# Side-chain substitutions in a nanobody against a Listeria VRR-NUC protein

This site on a VRR-NUC domain-containing protein from Listeria poses a mixed chemical problem. Its strands and helices present hydrophobic side chains among charged and polar groups, so a binder must cover nonpolar surface while offering partners to the polar atoms it shields from water.

Target sequence: MKENDIENYLIREVKKRKGVCLKWVSPGNSGVPDRIVMNQKADFFIELKKPGEEPSPLQKFWIRKLTDLNKLVFVIDSKEGVDVFIRDVFSR

Starting nanobody (VHH): QVQLQESGGGLVQPGGSLRLSCAASGYTFKGVSMNWVRQAPGEGREWVSGIRLISGITYYADSVKGRFTIARDNVKNTLYLLMDSLKSDDTAVYYCARSNLLSPPRGYFDYWGQGTQVTVSS

Modelled complex:
Amino acid sequence: MKENDIENYLIREVKKRKGVCLKWVSPGNSGVPDRIVMNQKADFFIELKKPGEEPSPLQKFWIRKLTDLNKLVFVIDSKEGVDVFIRDVFSR
Amino acid sequence: QVQLQESGGGLVQPGGSLRLSCAASGYTFKGVSMNWVRQAPGEGREWVSGIRLISGITYYADSVKGRFTIARDNVKNTLYLLMDSLKSDDTAVYYCARSNLLSPPRGYFDYWGQGTQVTVSS
Repeated sequence: MKENDIENYLIREVKKRKGVCLKWVSPGNSGVPDRIVMNQKADFFIELKKPGEEPSPLQKFWIRKLTDLNKLVFVIDSKEGVDVFIRDVFSR
Repeated sequence: QVQLQESGGGLVQPGGSLRLSCAASGYTFKGVSMNWVRQAPGEGREWVSGIRLISGITYYADSVKGRFTIARDNVKNTLYLLMDSLKSDDTAVYYCARSNLLSPPRGYFDYWGQGTQVTVSS
């Protein structure tokens, strides 16, 4: 399963639940998470990887930094990971 | 500052029980999941149990299901592992670890504790 397949699945499942799933691009700050998901409760930063792949060192830096700033940051590397994410943040 | 500190290990006879604690300081009781990982002498690290912090859903390796219970106290920022019916095979250093990966017990962990020794011997 390719990373794009997982990303497209995330976008679709977030849209079904009336959430927002936007690409995050930060000029001058390589390695920020790929997407920001938003709903009425919170904002969620998403780093997408193909199965079994770890974030790069620069991506790990941003994941750690944002998490230590009390931001919700998720690494998702499977369709099952998307399902779990949706259940955790879009379920009651 | 992010820090994880385990405690509660010790020497116990087979069939015995222990409770491990992992105290988190600063902003460390954040992330997607908190986990217990163990390392027996001469072995690689083995994921034992995890809890998703948003939902509270718990996961266990097959080798510990029914014997171990993971729990948390969000007020004290503390993770627990209640270990019952201990066997010699449970002898290991037990670490707590933070992850941003949701489900699989596979291992991107960005913070690790120092470890606490658990020894099960007759």

All structures and binding outcomes described here come from computation, not from experiment. Residues are numbered sequentially along each chain, not by an antibody scheme. Each variant is made from and compared with the current lead, initially the starting nanobody, and a substitution is carried forward only where stated.

## N100S

In CDR3, N100 rests against target I63 and hydrogen-bonds to T67 and the V73 backbone, while its main chain pairs with that of V75. Computed binding goes down with serine. Only the main-chain bond survives, and binder Y111 loses its hydrogen bond to target R64. Serine is probably too short to reach asparagine's partners.

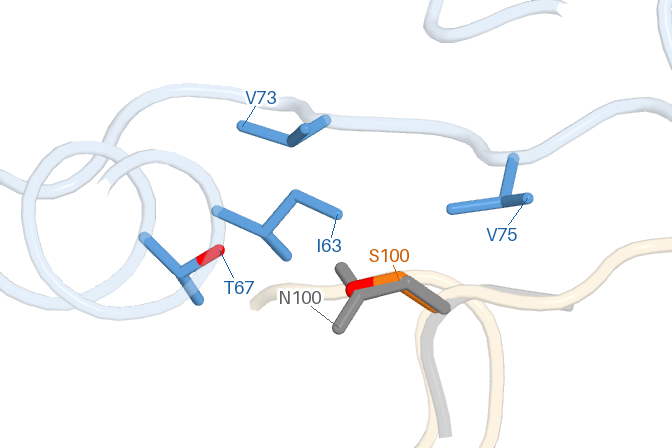
N100S beside target I63, T67, V73 and V75, with the old side chain gray, the new one orange and target residues blue. These views use one predicted model apiece and draw its polar contacts as dashes; the description keeps to bonds found in a majority of the models.

## I54Y

I54, in CDR2, lies against target F74 and D88. The tyrosine variant is predicted to bind more tightly and becomes the current lead. Y54 keeps D88 and trades F74 for target F44, L72 and V89, suggesting that the ring covers hydrophobic surface beyond isoleucine's reach. Binder K30 and L101 gain contact with target L72 and D77, respectively, although the Y111 bond to target R64 is lost.

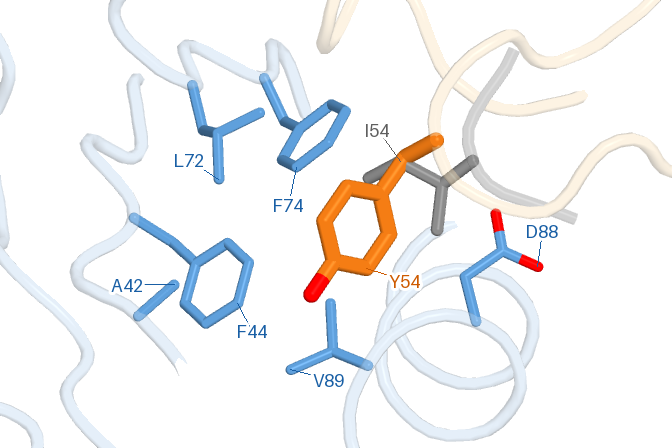
I54Y with target F44, L72, F74, D88 and V89.

## L102A

The CDR3 residue L102 nestles among target F74, I76, V84 and F85. Shortening it to alanine is expected to hurt. A102 retains a backbone hydrogen bond to target V75 but packs only against G81, which likely leaves the hydrophobic cluster poorly covered.

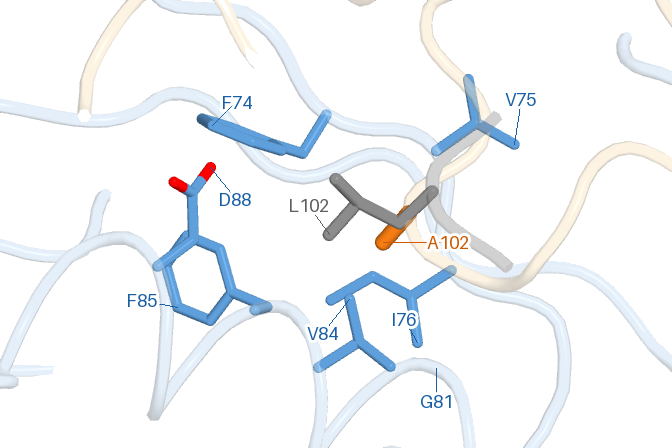
L102A with target F74, I76, G81, V84 and F85.

## L101T

Neighboring L101 touches target V75 and D77. Threonine is predicted to be harmless, but is not adopted. It merely grazes V75, so leucine's packing here appears to contribute little.

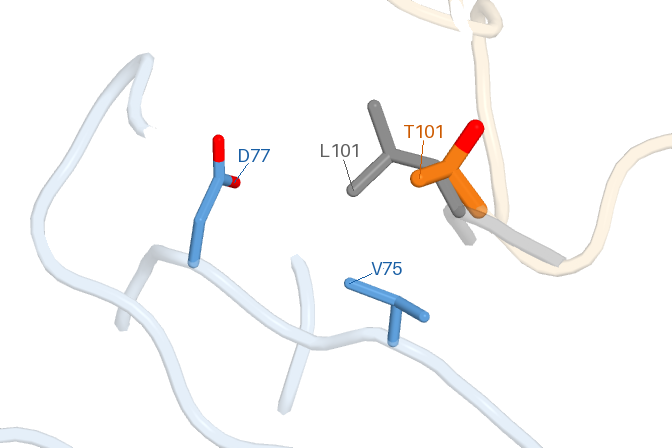
L101T with target V75 and D77.

## K30R

In CDR1, K30 lies along target N70 and L72. With arginine, computed binding is about the same, and the current lead keeps lysine. R30 still touches L72 and hydrogen-bonds to the N70 backbone. The backbone of binder T28 also bonds to N70, while binder L101 leaves target D77, so gains and losses may cancel.

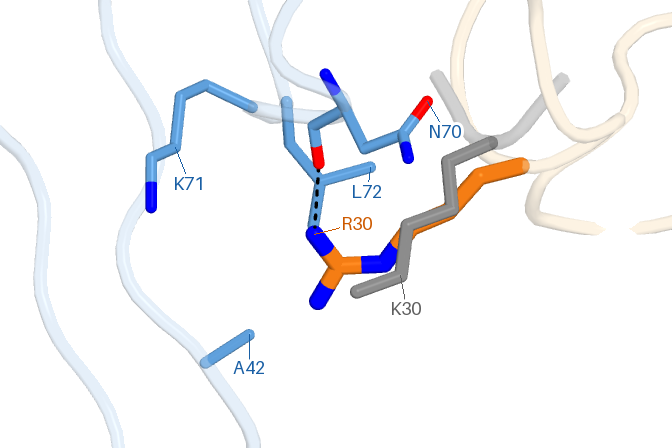
K30R with target A42, N70, K71 and L72.

## N100Y

Tyrosine replaces the CDR3 asparagine that bridges target T67 and the V73 backbone. The substitution is predicted to diminish binding. Y100 packs against target I63, T67 and V75, but the side-chain hydrogen bonds disappear, as does the bond from binder Y111 to target D68. Added packing apparently does not repay the polar losses.

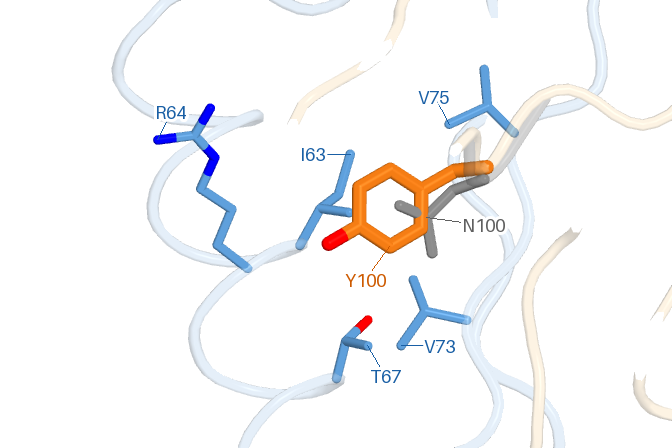
N100Y with target I63, T67, V73 and V75.

## Y108G

Y108, in CDR3, leans on target E54, P55 and K60. Glycine leaves computed binding essentially unchanged and is not carried forward. G108 has no stable target contact, while binder Y111 regains its bond to target R64. The ring may be peripheral, or the restored bond may offset its removal.

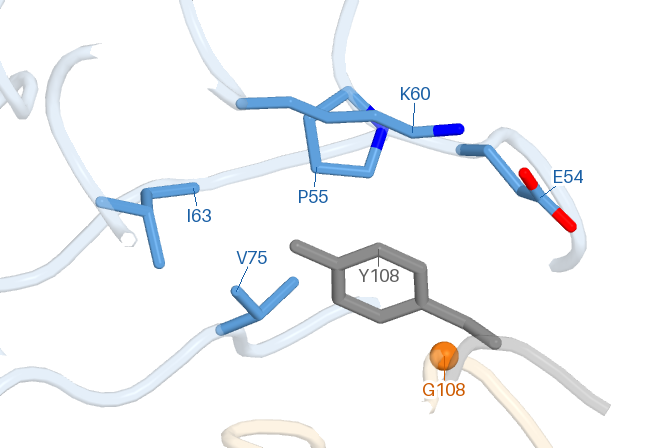
Y108G with target E54, P55 and K60.

## S55Y

S55 of CDR2 touches target D88 and hydrogen-bonds to it. The tyrosine variant is predicted to bind much more weakly. Y55 meets D88 without the bond, binder Y54 loses D88, and binder R52 and L102 lose target V84. The bulky ring probably disturbs the fit of its neighbors against this helix.

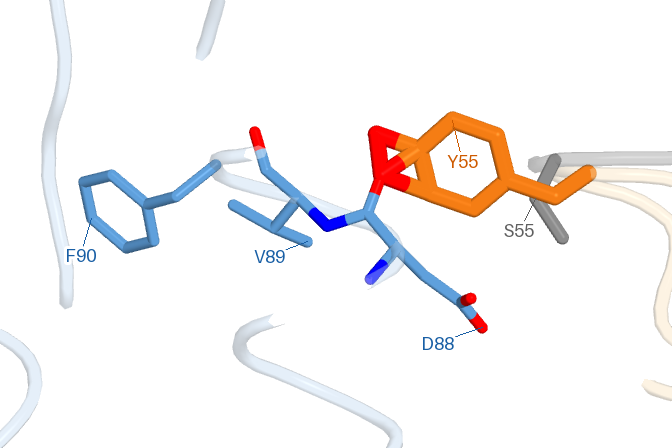
S55Y with target D88, V89 and F90.

## R98K

At the base of CDR3, R98 contacts target T67 and forms a salt bridge with D68. Computed binding goes down sharply with lysine. K98 lacks the bridge and only brushes T67. Binder L102 also loses target V84, and the binder D110 backbone loses a bond to target R64. Charge alone seems insufficient without arginine's reach and broad guanidinium group.

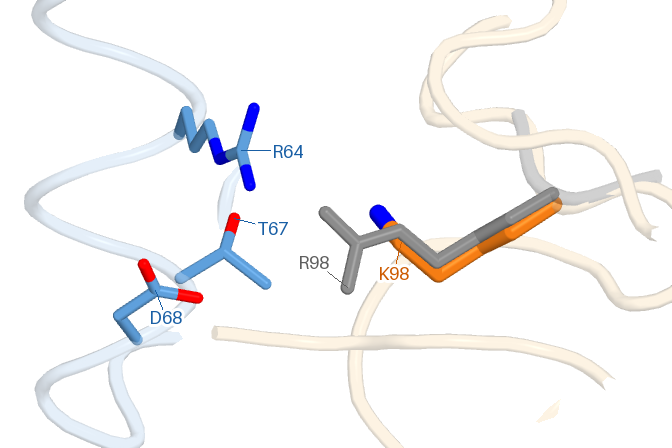
R98K with target R64, T67 and D68.

## V32P

In the current lead, V32 of CDR1 makes only glancing contact with target T67. Proline is predicted to boost binding, and this variant becomes the current lead. P32 packs more fully against T67. Its ring may also steady the loop, although the contacts do not establish that.

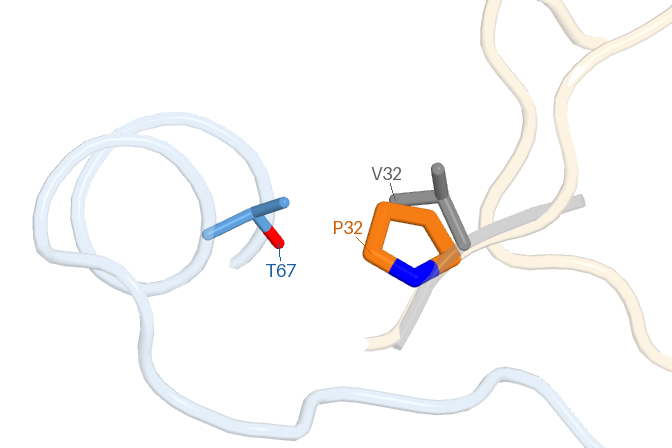
V32P with target T67.

## K30V

Binder K30 now hydrogen-bonds to the target N70 backbone as well as touching N70 and L72. Valine is predicted to be harmful. It retains only the packing against N70, presumably because a short nonpolar side chain can neither donate the bond nor reach L72.

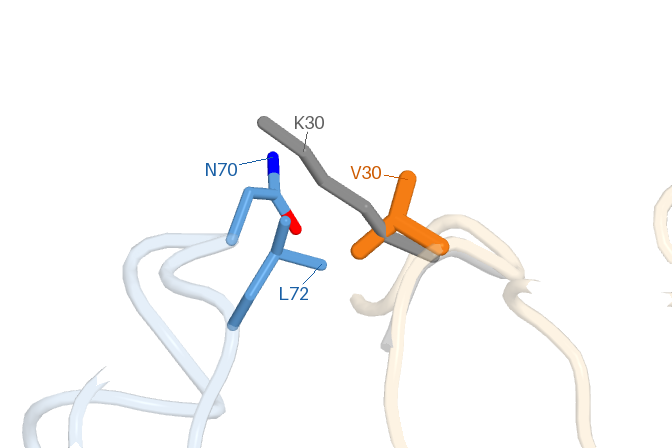
K30V with target N70 and L72.

## K30R in the V32P/I54Y background

Arginine again replaces the lysine that engages target N70 and L72, now with binder P32 present. This time computed binding goes down steeply. R30 keeps the N70 backbone bond and the L72 contact but not the N70 packing. These contacts match those of the earlier, neutral arginine variant and do not explain the difference.

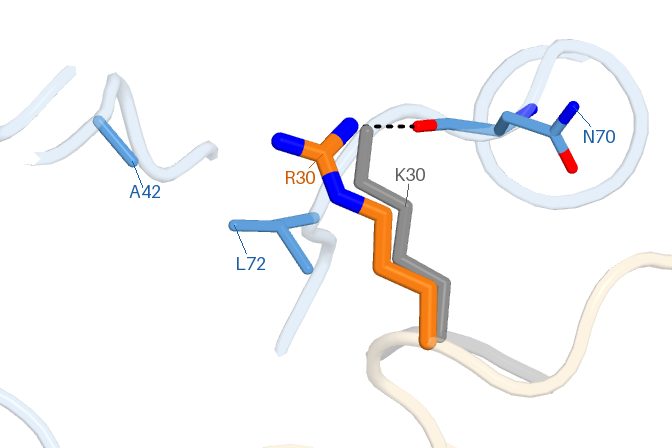
K30R with target A42, N70 and L72.

## R52W

R52 in CDR2 packs against target V84 and forms a salt bridge with D88, close to the target's like-charged R87. Tryptophan is expected to hurt greatly. It adds contacts with target F74 and F85 but forfeits the bridge, and binder L102 loses target V84. The ion pair likely matters more than extra packing or relief from repulsion.

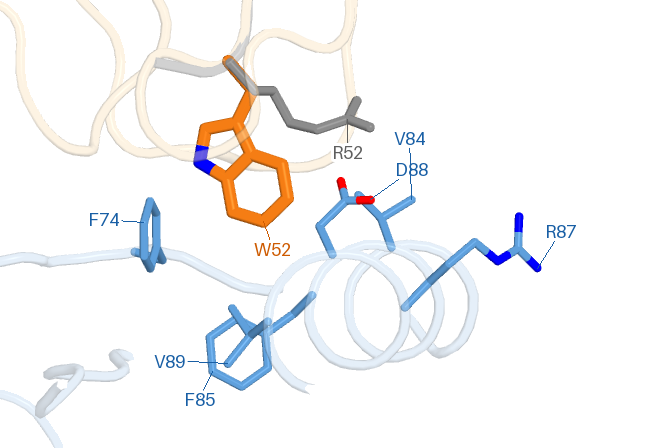
R52W with target F74, V84, F85, R87 and D88.

## K30T

Threonine takes the place of the CDR1 lysine that spans target N70 and L72. The variant is predicted to bind far more weakly. T30 scarcely reaches either residue and makes no bond to the N70 backbone. Short reach is a plausible cause, though it leaves unexplained why threonine fares worse than valine.

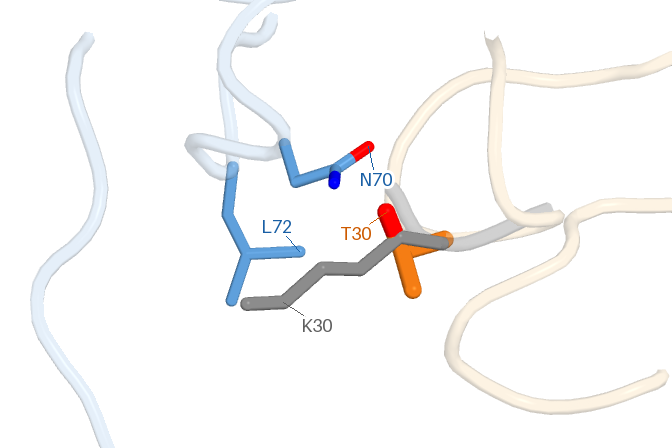
K30T with target N70 and L72.

## Y54L

Binder Y54 covers target F44, L72, D88 and V89. Leucine is predicted to diminish binding markedly. Like the original isoleucine, it touches only target F74 and D88, suggesting that it cannot span the wider patch. Binder P32 also shifts from target T67 to F74, K30 loses its bond to target N70, and S55 stops packing against target D88.

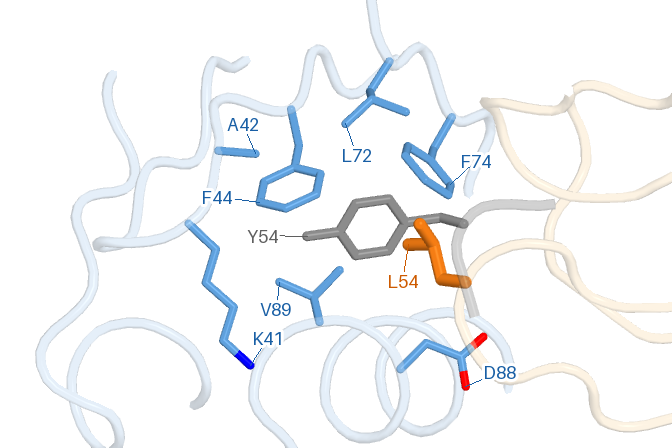
Y54L with target F44, L72, F74, D88 and V89.

## Y54R

Arginine replaces the same CDR2 tyrosine, which sits on target F44, L72, D88 and V89. It is predicted to be very harmful. The placement of R54 is uncertain, so no contacts can be assigned. A charged group may be ill suited to this mostly nonpolar patch.

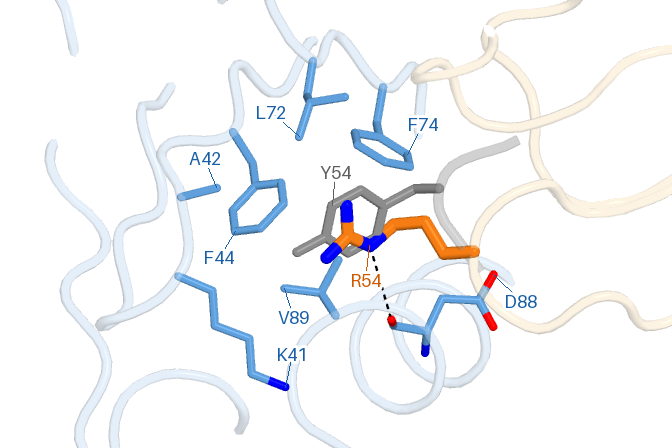
Y54R with target F44, L72, D88 and V89.

## N100W

Tryptophan replaces binder N100, the hydrogen-bond partner of target T67 and the V73 backbone. Computed binding goes down substantially. W100 contacts target K60, I63, R64 and V75, and binder D110 gains a salt bridge with R64, but asparagine's side-chain bonds vanish. Binder K30 loses its N70 bond and L72 contact, and P32 moves from target T67 to F74. As with serine and tyrosine, the missing polar bonds probably matter, here compounded by bulk.

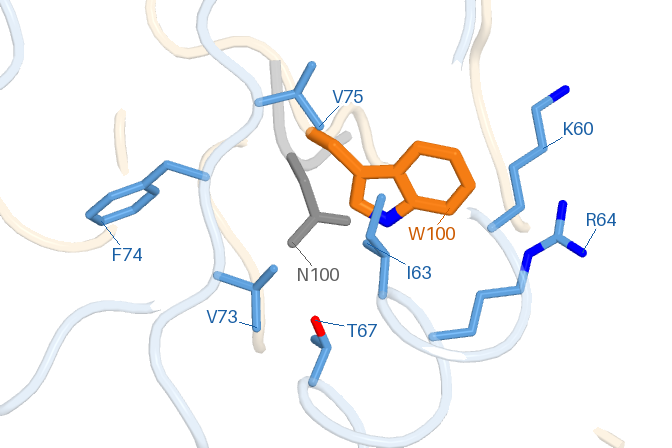
N100W with target K60, I63, R64, T67, V73 and V75.

## The V32P/I54Y design and the preferences of the site

The best design overall carries V32P/I54Y. It is predicted to bind far more tightly than the starting nanobody, and its interface is modelled with confidence.

Final sequence: QVQLQESGGGLVQPGGSLRLSCAASGYTFKGPSMNWVRQAPGEGREWVSGIRLYSGITYYADSVKGRFTIARDNVKNTLYLLMDSLKSDDTAVYYCARSNLLSPPRGYFDYWGQGTQVTVSS

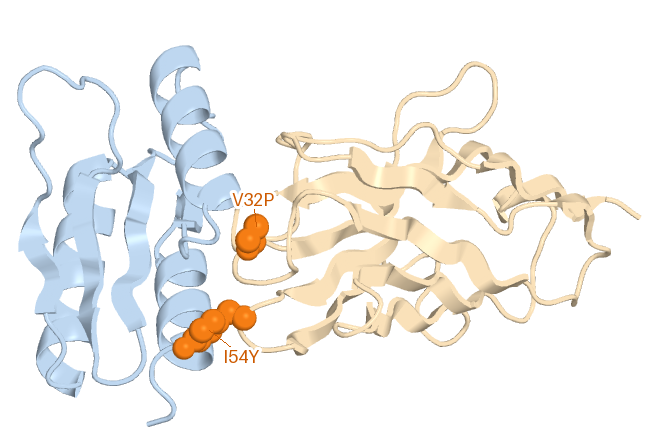
The final complex, with the target pale blue, the binder pale orange and the substituted P32 and Y54 side chains as orange spheres.

The predictions favor hydrophobic coverage at particular binder positions: tyrosine at 54 over target F44, L72 and V89, leucine at 102 among target F74, I76, V84 and F85, and proline at 32 against target T67.

Around these, they favor closely matched polar side chains. Binder R52 and the small S55 engage target D88, binder R98 pairs with target D68, and binder N100 bonds to target T67 and the strand backbone. Lysine is the most dependable choice tried at binder position 30, reaching target N70 and L72. Binder positions 101 and 108 each tolerate a smaller residue.

The predictions disfavor trading hydrogen bonds or salt bridges for aromatic bulk at binder positions 52, 55 and 100, shortening the side chains at 30, 100 and 102, and replacing Y54 with an aliphatic or positively charged residue. Even exchanges between lysine and arginine can carry a large computed cost.